Q: Which residue stands out at this site on the target, a bacterial response regulatory domain-containing protein?

A: A tryptophan on a strand, flanked by helices. All structures and effects described here are computed, not measured.

Q: The target sequence is: MKHILLVDDEPELLQMLSSHFADRYTIDTATSSAAAVARFIQRRPDVVFLDVNMPGTSGVHVLKLFQEADPRVPVIMVTANSEIRIADECLKSGAFGWVPKPPRLVYMDHMAAMAMDQRRK

The starting minibinder is: MKIEDIENYTEEEIDELAEEYAKKLDEKELLKLMIKVRRKYPNKSSKFTFNLQRFAHKALDYIEEKKKKEKQ

The two are predicted to dock like this:
């Protein structure tokens, strides 16, 4: 079963997303950059959904930490509309794509599947 | 305007294209289109990826807005 890491500072959003994915994937969650890095190292995910803007850190910084640990793991940014410039910067830095908040669950399903599919080749 | 050339388009051109597609496609059809385009051109630039996703989100916004008006 493929493994997803969900990184966001909103616990209710993480619970909703975890419930959505749980029948198809194993899930780790993190509400801070430190927890996200620890989870990533402890169990390498097949895809990461990463909030662009968490208290005390930027998503670009966390993206670079994940890439230093394993550049093969696709990272999909989760962004508010006001953060679209940060999403562009993340794509230039190697992010697989982005999902705007509030997230469309069907869109997230397609992004995860596409990211995992492109990893195999 | 062709979607495979989307990396060269301005924000205004992307918005026009998104509105055009939203008149013809529902949510599921639009998502299948985005996946098909991205699979057909897997090694395109980050600008291609950014513009394609911006197109998709704008088109989904138009589709949702259309559905709200139809329910009124």

How do they meet?

A: The binder's third helix lies across the target's Trp98, from Leu91 to Arg104, while its second touches Phe96, Tyr107, His110 and Met114. Site residues numbered 84 and above are the target's; lower numbers, and all mutations, are the binder's.

Q: What does L31M/R39M do?

A: Predicted affinity falls. In the second helix, Leu31 rests against the target's Tyr107 and His110, while Arg39 only grazes Asp117. Flexible methionine may pack less snugly than leucine, but the design has no reliable pose to show this.

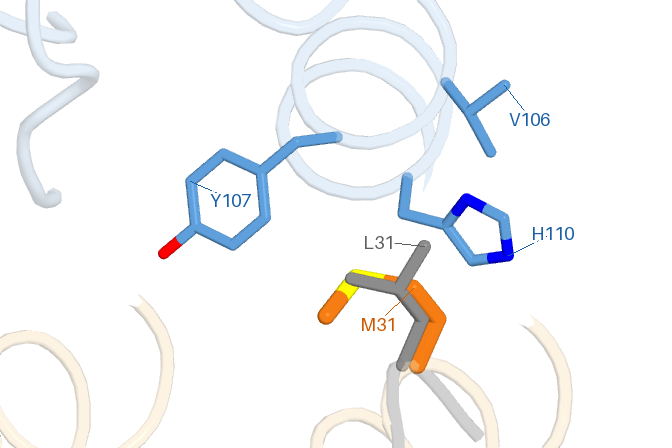
L31M overlaid on the earlier pose near Val106, Tyr107 and His110, with the old side chain gray, the new orange and target residues blue. Throughout, dashed lines are the polar contacts of just the one model drawn; a bond that most other predictions lack is treated as absent in the text.

Q: And S46R/F50M, in the third helix?

A: The pair is predicted to impair binding. Ser46 sits against the target's Leu91 and Lys92, and Phe50 covers Ile84, Asp88, Leu91 and Trp98. A bulky positive arginine could be awkward beside Lys92, though the new placement is too uncertain to tell.

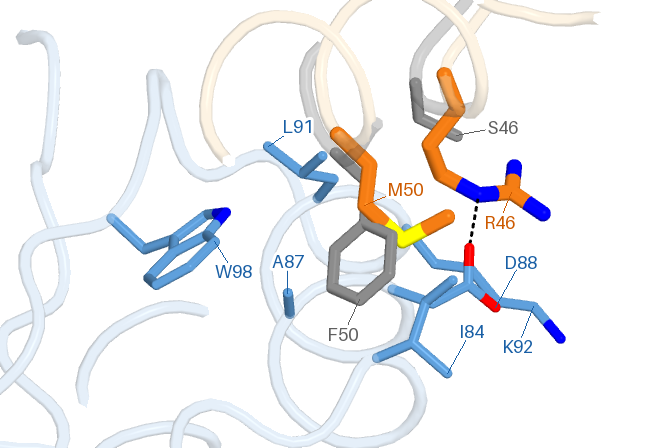
S46R/F50M beside the target's Ile84, Leu91, Lys92 and Trp98.

Q: What about R38S/D61S?

A: The modelled interface deteriorates sharply, leaving no dependable pose. Arg38 hydrogen-bonds to the target's Phe96 backbone and packs against Phe96 and Met114; Asp61 forms a salt bridge with Arg104. Short, neutral serines probably replace neither interaction.

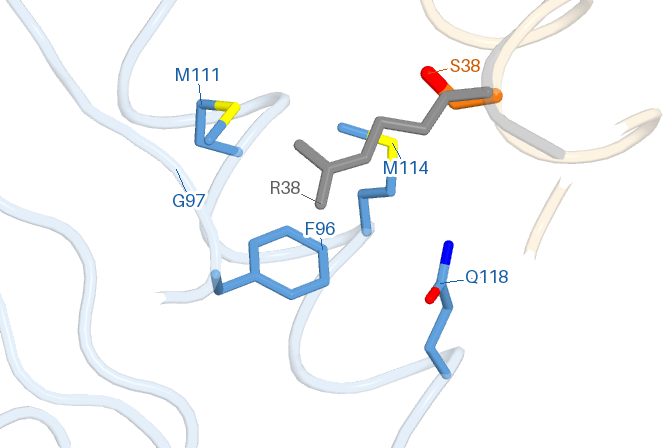
R38S overlaid on the earlier pose near the target's Phe96 and Met114.

Q: How does R38Q/E64F fare?

A: Predicted affinity falls steeply, and the binder's position is unresolved. Glutamine can donate a hydrogen bond but lacks Arg38's reach, while phenylalanine cannot keep Glu64's salt bridge to the target's Arg104.

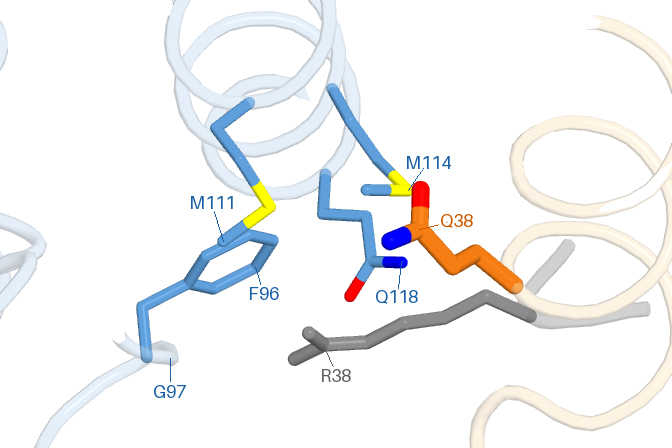
R38Q overlaid on the earlier pose near the target's Phe96 and Met114.

Q: And R38I/R39Y?

A: It is predicted to be strongly deleterious, again without a trustworthy pose. Isoleucine's side chain cannot hydrogen-bond to the target's Phe96, and tyrosine removes a positive charge near Asp117. Arg38 seems important, since all three designs replacing it suffer badly, but each carries another mutation.

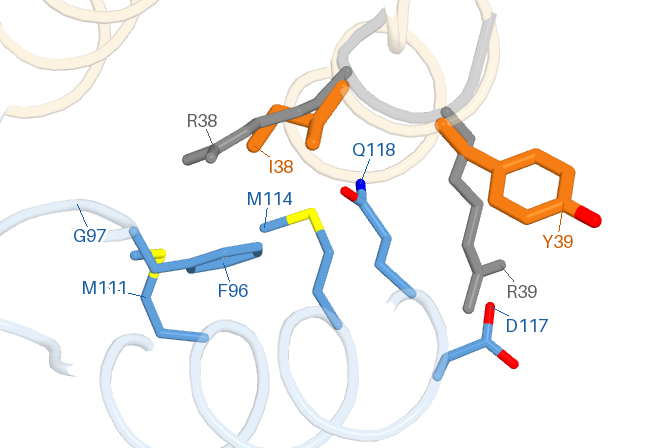
R38I/R39Y overlaid on the earlier pose near the target's Phe96, Met114 and Asp117.

Q: What happens with R39K/H57F?

A: Predicted affinity rises greatly, and this becomes the template. Lys39 forms a salt bridge with the target's Asp117, which arginine only brushed. In the third helix, Phe57 keeps histidine's contacts with Trp98, Pro100 and Tyr107 and adds Val99 and Met111, a largely hydrophobic patch that plausibly prefers a nonpolar ring. The binder also shifts: Leu31 leaves Tyr107 and gains Ala113 and Met114, Met34 moves from Tyr107 to His110, and Ile35 leaves His110. Neither mutation can take sole credit.

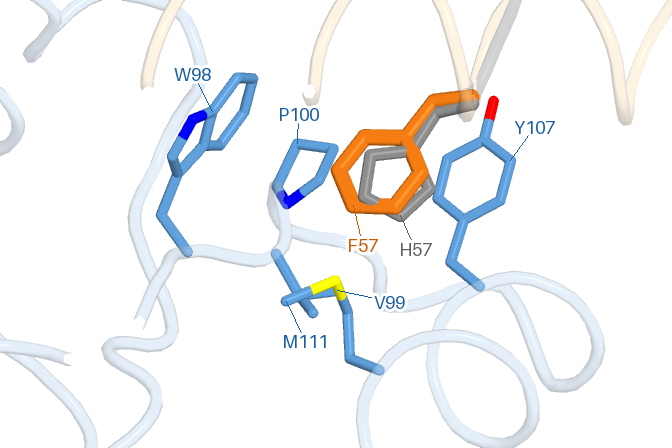
H57F among the target's Trp98, Val99, Pro100, Tyr107 and Met111, with the old binder overlaid on the new pose.

Q: What does T49L/Q53A do to that template?

A: The modelled interface deteriorates severely, and no convincing pose emerges. Thr49 touches the target's Leu91. Gln53, mid-helix, packs on Gly97, Trp98 and Met111 and hydrogen-bonds to Trp98, including its backbone. Alanine cannot make those side-chain bonds, a likely cost, although leucine may contribute.

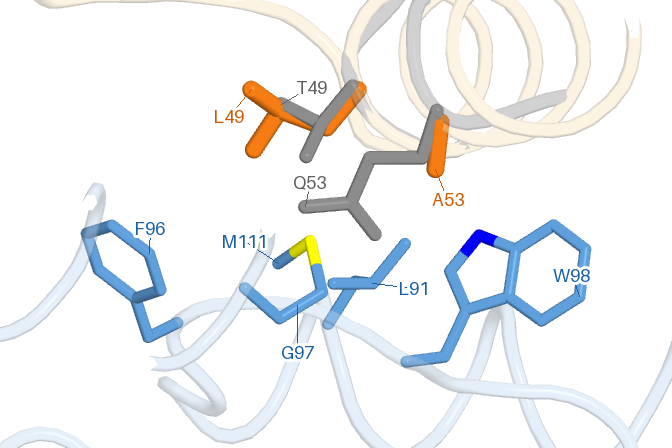
T49L/Q53A overlaid on the earlier pose near the target's Leu91, Gly97, Trp98 and Met111.

Q: And E11D/L60F?

A: These mutations are predicted to impair binding greatly. Position 11, in the first helix, has no steady target contact either way. Leu60 fits against the target's Val106, Tyr107 and His110, whereas Phe60 misses Tyr107. Leu31 also loses His110 and Met114, suggesting that the larger ring unsettles neighbouring packing.

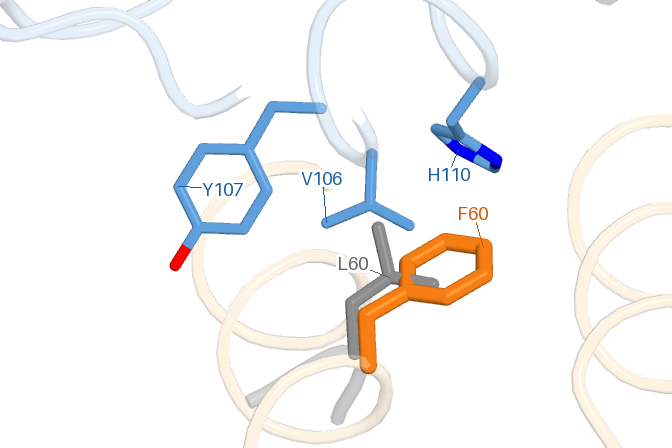
L60F beside the target's Val106, Tyr107 and His110.

Q: What about E11L/M34V?

A: Predicted affinity falls. Leu11 stays off the interface, and Val34 touches the target's His110 and Met114 just as methionine does. Gln53 loses Gly97, but the contacts explain little.

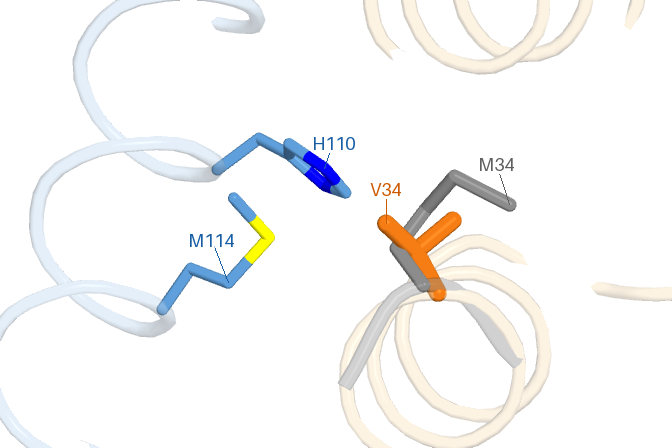
M34V beside the target's His110 and Met114.

Q: How does R54Q/F57Y fare?

A: The pair is predicted to be highly deleterious. Gln54 gives up arginine's glancing contact with the target's Trp98. Tyr57 keeps Pro100 and Tyr107 and reaches Arg104, but loses Trp98, Val99 and Met111. Its hydroxyl may be hard to bury in that patch.

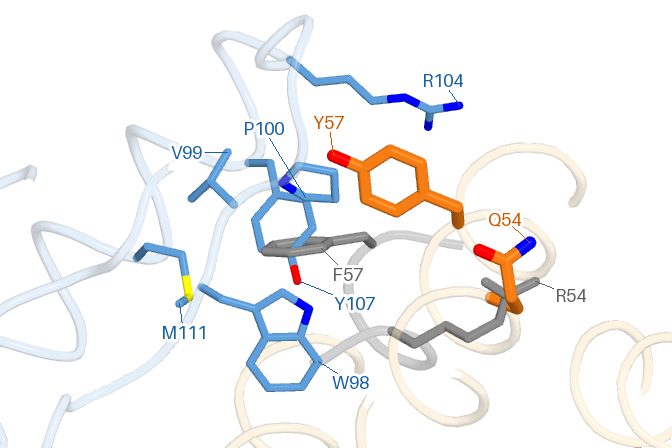
R54Q/F57Y near the target's Trp98, Pro100, Arg104, Tyr107 and Met111.

Q: And F50I/F57Y?

A: Again, predicted affinity drops steeply. Ile50 keeps phenylalanine's contacts with the target's Ile84, Ala87, Leu91 and Trp98, while Tyr57 abandons the same residues as before. That makes tyrosine the likelier cause.

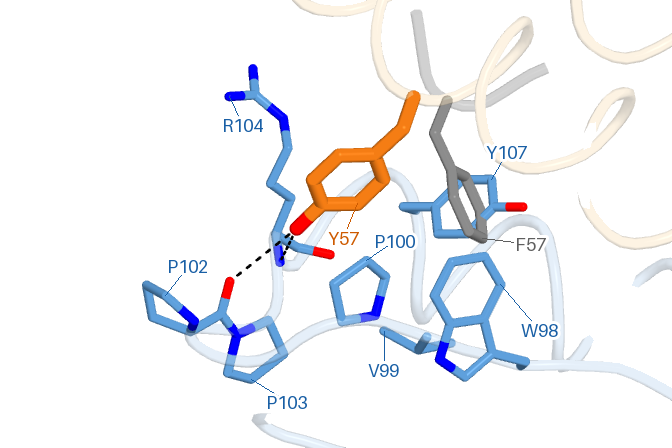
F57Y near the target's Trp98, Val99, Pro100, Arg104 and Tyr107.

Q: What does F57H/L60Q do?

A: The modelled interface deteriorates greatly. His57 hydrogen-bonds to the target's Trp98 backbone but loses Val99 and Pro100, and Gln60 retains only Val106. Gln53 loses its own bond to that backbone and its contact with Gly97, while Ala56 leaves His110. Polar side chains appear ill-suited to this stretch of packing.

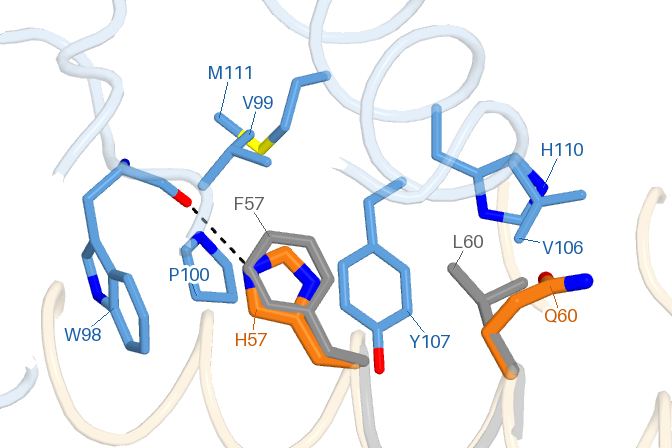
F57H/L60Q near the target's Trp98, Pro100, Val106, Tyr107 and His110.

Q: And L31Y/I35V, in the second helix?

A: This design is predicted to impair binding. Tyr31 gains a hydrogen bond to the target's Ala113 backbone but loses His110, as does Ala56. The shorter Val35 only skims Met114 and Asp117, where isoleucine packs. The new bond apparently does not repay the lost packing.

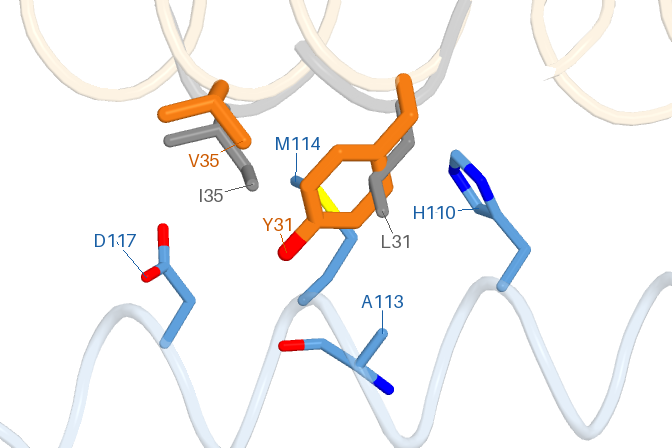
L31Y/I35V beside the target's His110, Ala113, Met114 and Asp117.

Q: What happens with E27K/F50L?

A: The modelled interface improves, and this becomes the template. Position 27, in the second helix, only grazes the target's Val106 with either charge. Leu50 keeps Ile84, Leu91 and Trp98 while dropping Ala87. Leucine may fit this hydrophobic patch more comfortably, or the charge reversal may help; the contacts do not decide it.

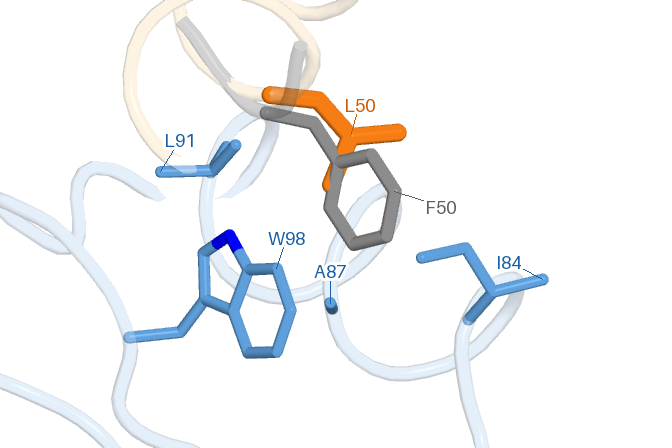
F50L beside the target's Ile84, Ala87, Leu91 and Trp98.

Q: What about M34T/A56S?

A: Predicted affinity falls. Thr34 keeps the target's His110 and Met114 and adds a hydrogen bond to His110, which Ser56 touches as alanine does. Although Leu30 gains His110, Leu50 loses Ile84 and Phe57 loses Trp98 and Val99, so the cost may lie in looser packing along the third helix.

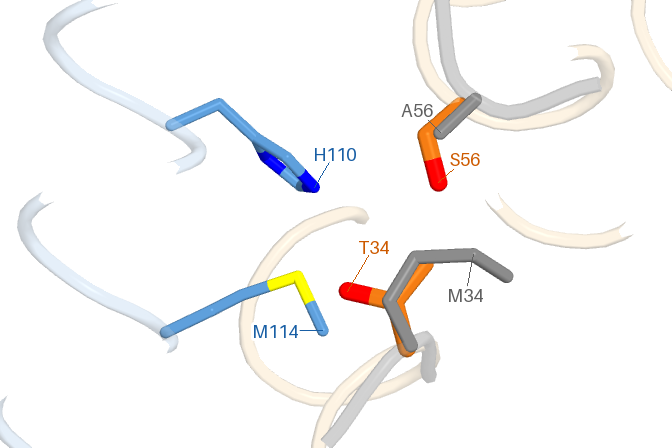
M34T/A56S beside the target's His110 and Met114.

Q: And K47L/A56S?

A: The pair is predicted to be neutral, so the template stays. Lysine and leucine at 47 both merely brush the target's Asp88; Ser56 still touches His110, and Leu30 again gains it. Serine seems tolerated, pointing to M34T in the previous design. With the M34V design, that hints at a preference for methionine's longer, unbranched chain.

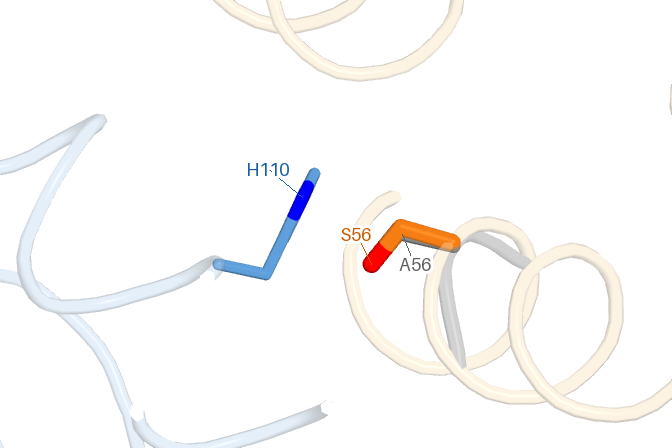
A56S beside the target's His110.

Q: How does K39W/F57Y fare?

A: It is predicted to impair binding severely. Trp39 makes no steady contact, giving up lysine's salt bridge to the target's Asp117 and its packing on Lys121. Tyr57 keeps only Pro100 and Tyr107, and Gln53 loses Met111. Both mutations plausibly hurt.

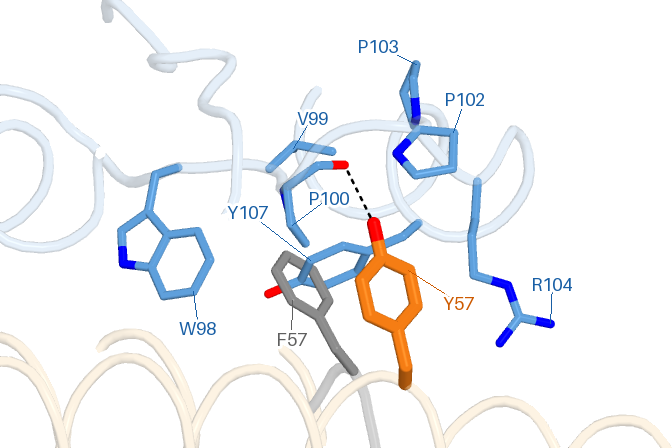
F57Y near the target's Trp98, Val99, Pro100 and Tyr107.

Q: Which design is best overall?

A: The one carrying E27K/R39K/F50L/H57F. Its predicted affinity is far above the starting design's, and its interface is modelled with confidence.

Its sequence is: MKIEDIENYTEEEIDELAEEYAKKLDKKELLKLMIKVRKKYPNKSSKFTLNLQRFAFKALDYIEEKKKKEKQ

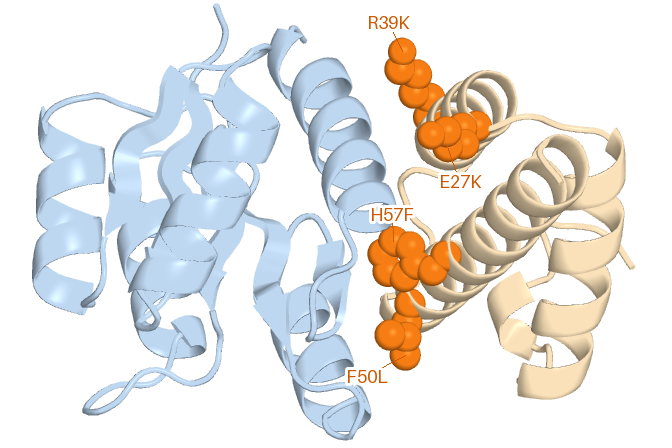
The final complex, with the target pale blue, the binder pale orange and side chains that differ from the start as orange spheres.

Q: What does this target want from a binder?

A: The predictions favor hydrophobic packing held in place by polar anchors, though paired mutations make each preference an inference. On the binder's third helix, that means phenylalanine at 57 against the target's Trp98, Pro100 and Tyr107, leucine at 50 by Leu91, and leucine at 60 by Val106. On the second, Leu31, Met34 and Ile35 cover the target's surface around His110 and Met114.

The favored anchors are the binder's Arg38 and Gln53, which hydrogen-bond to the target's backbone at Phe96 and Trp98, and its Lys39 and Asp61, which pair with Asp117 and Arg104.

The predictions argue against removing those anchors, placing tyrosine or histidine at 57, using phenylalanine or glutamine at 60, or shortening 34 and 35. An extra hydrogen bond is not expected to help when it comes at the cost of packing.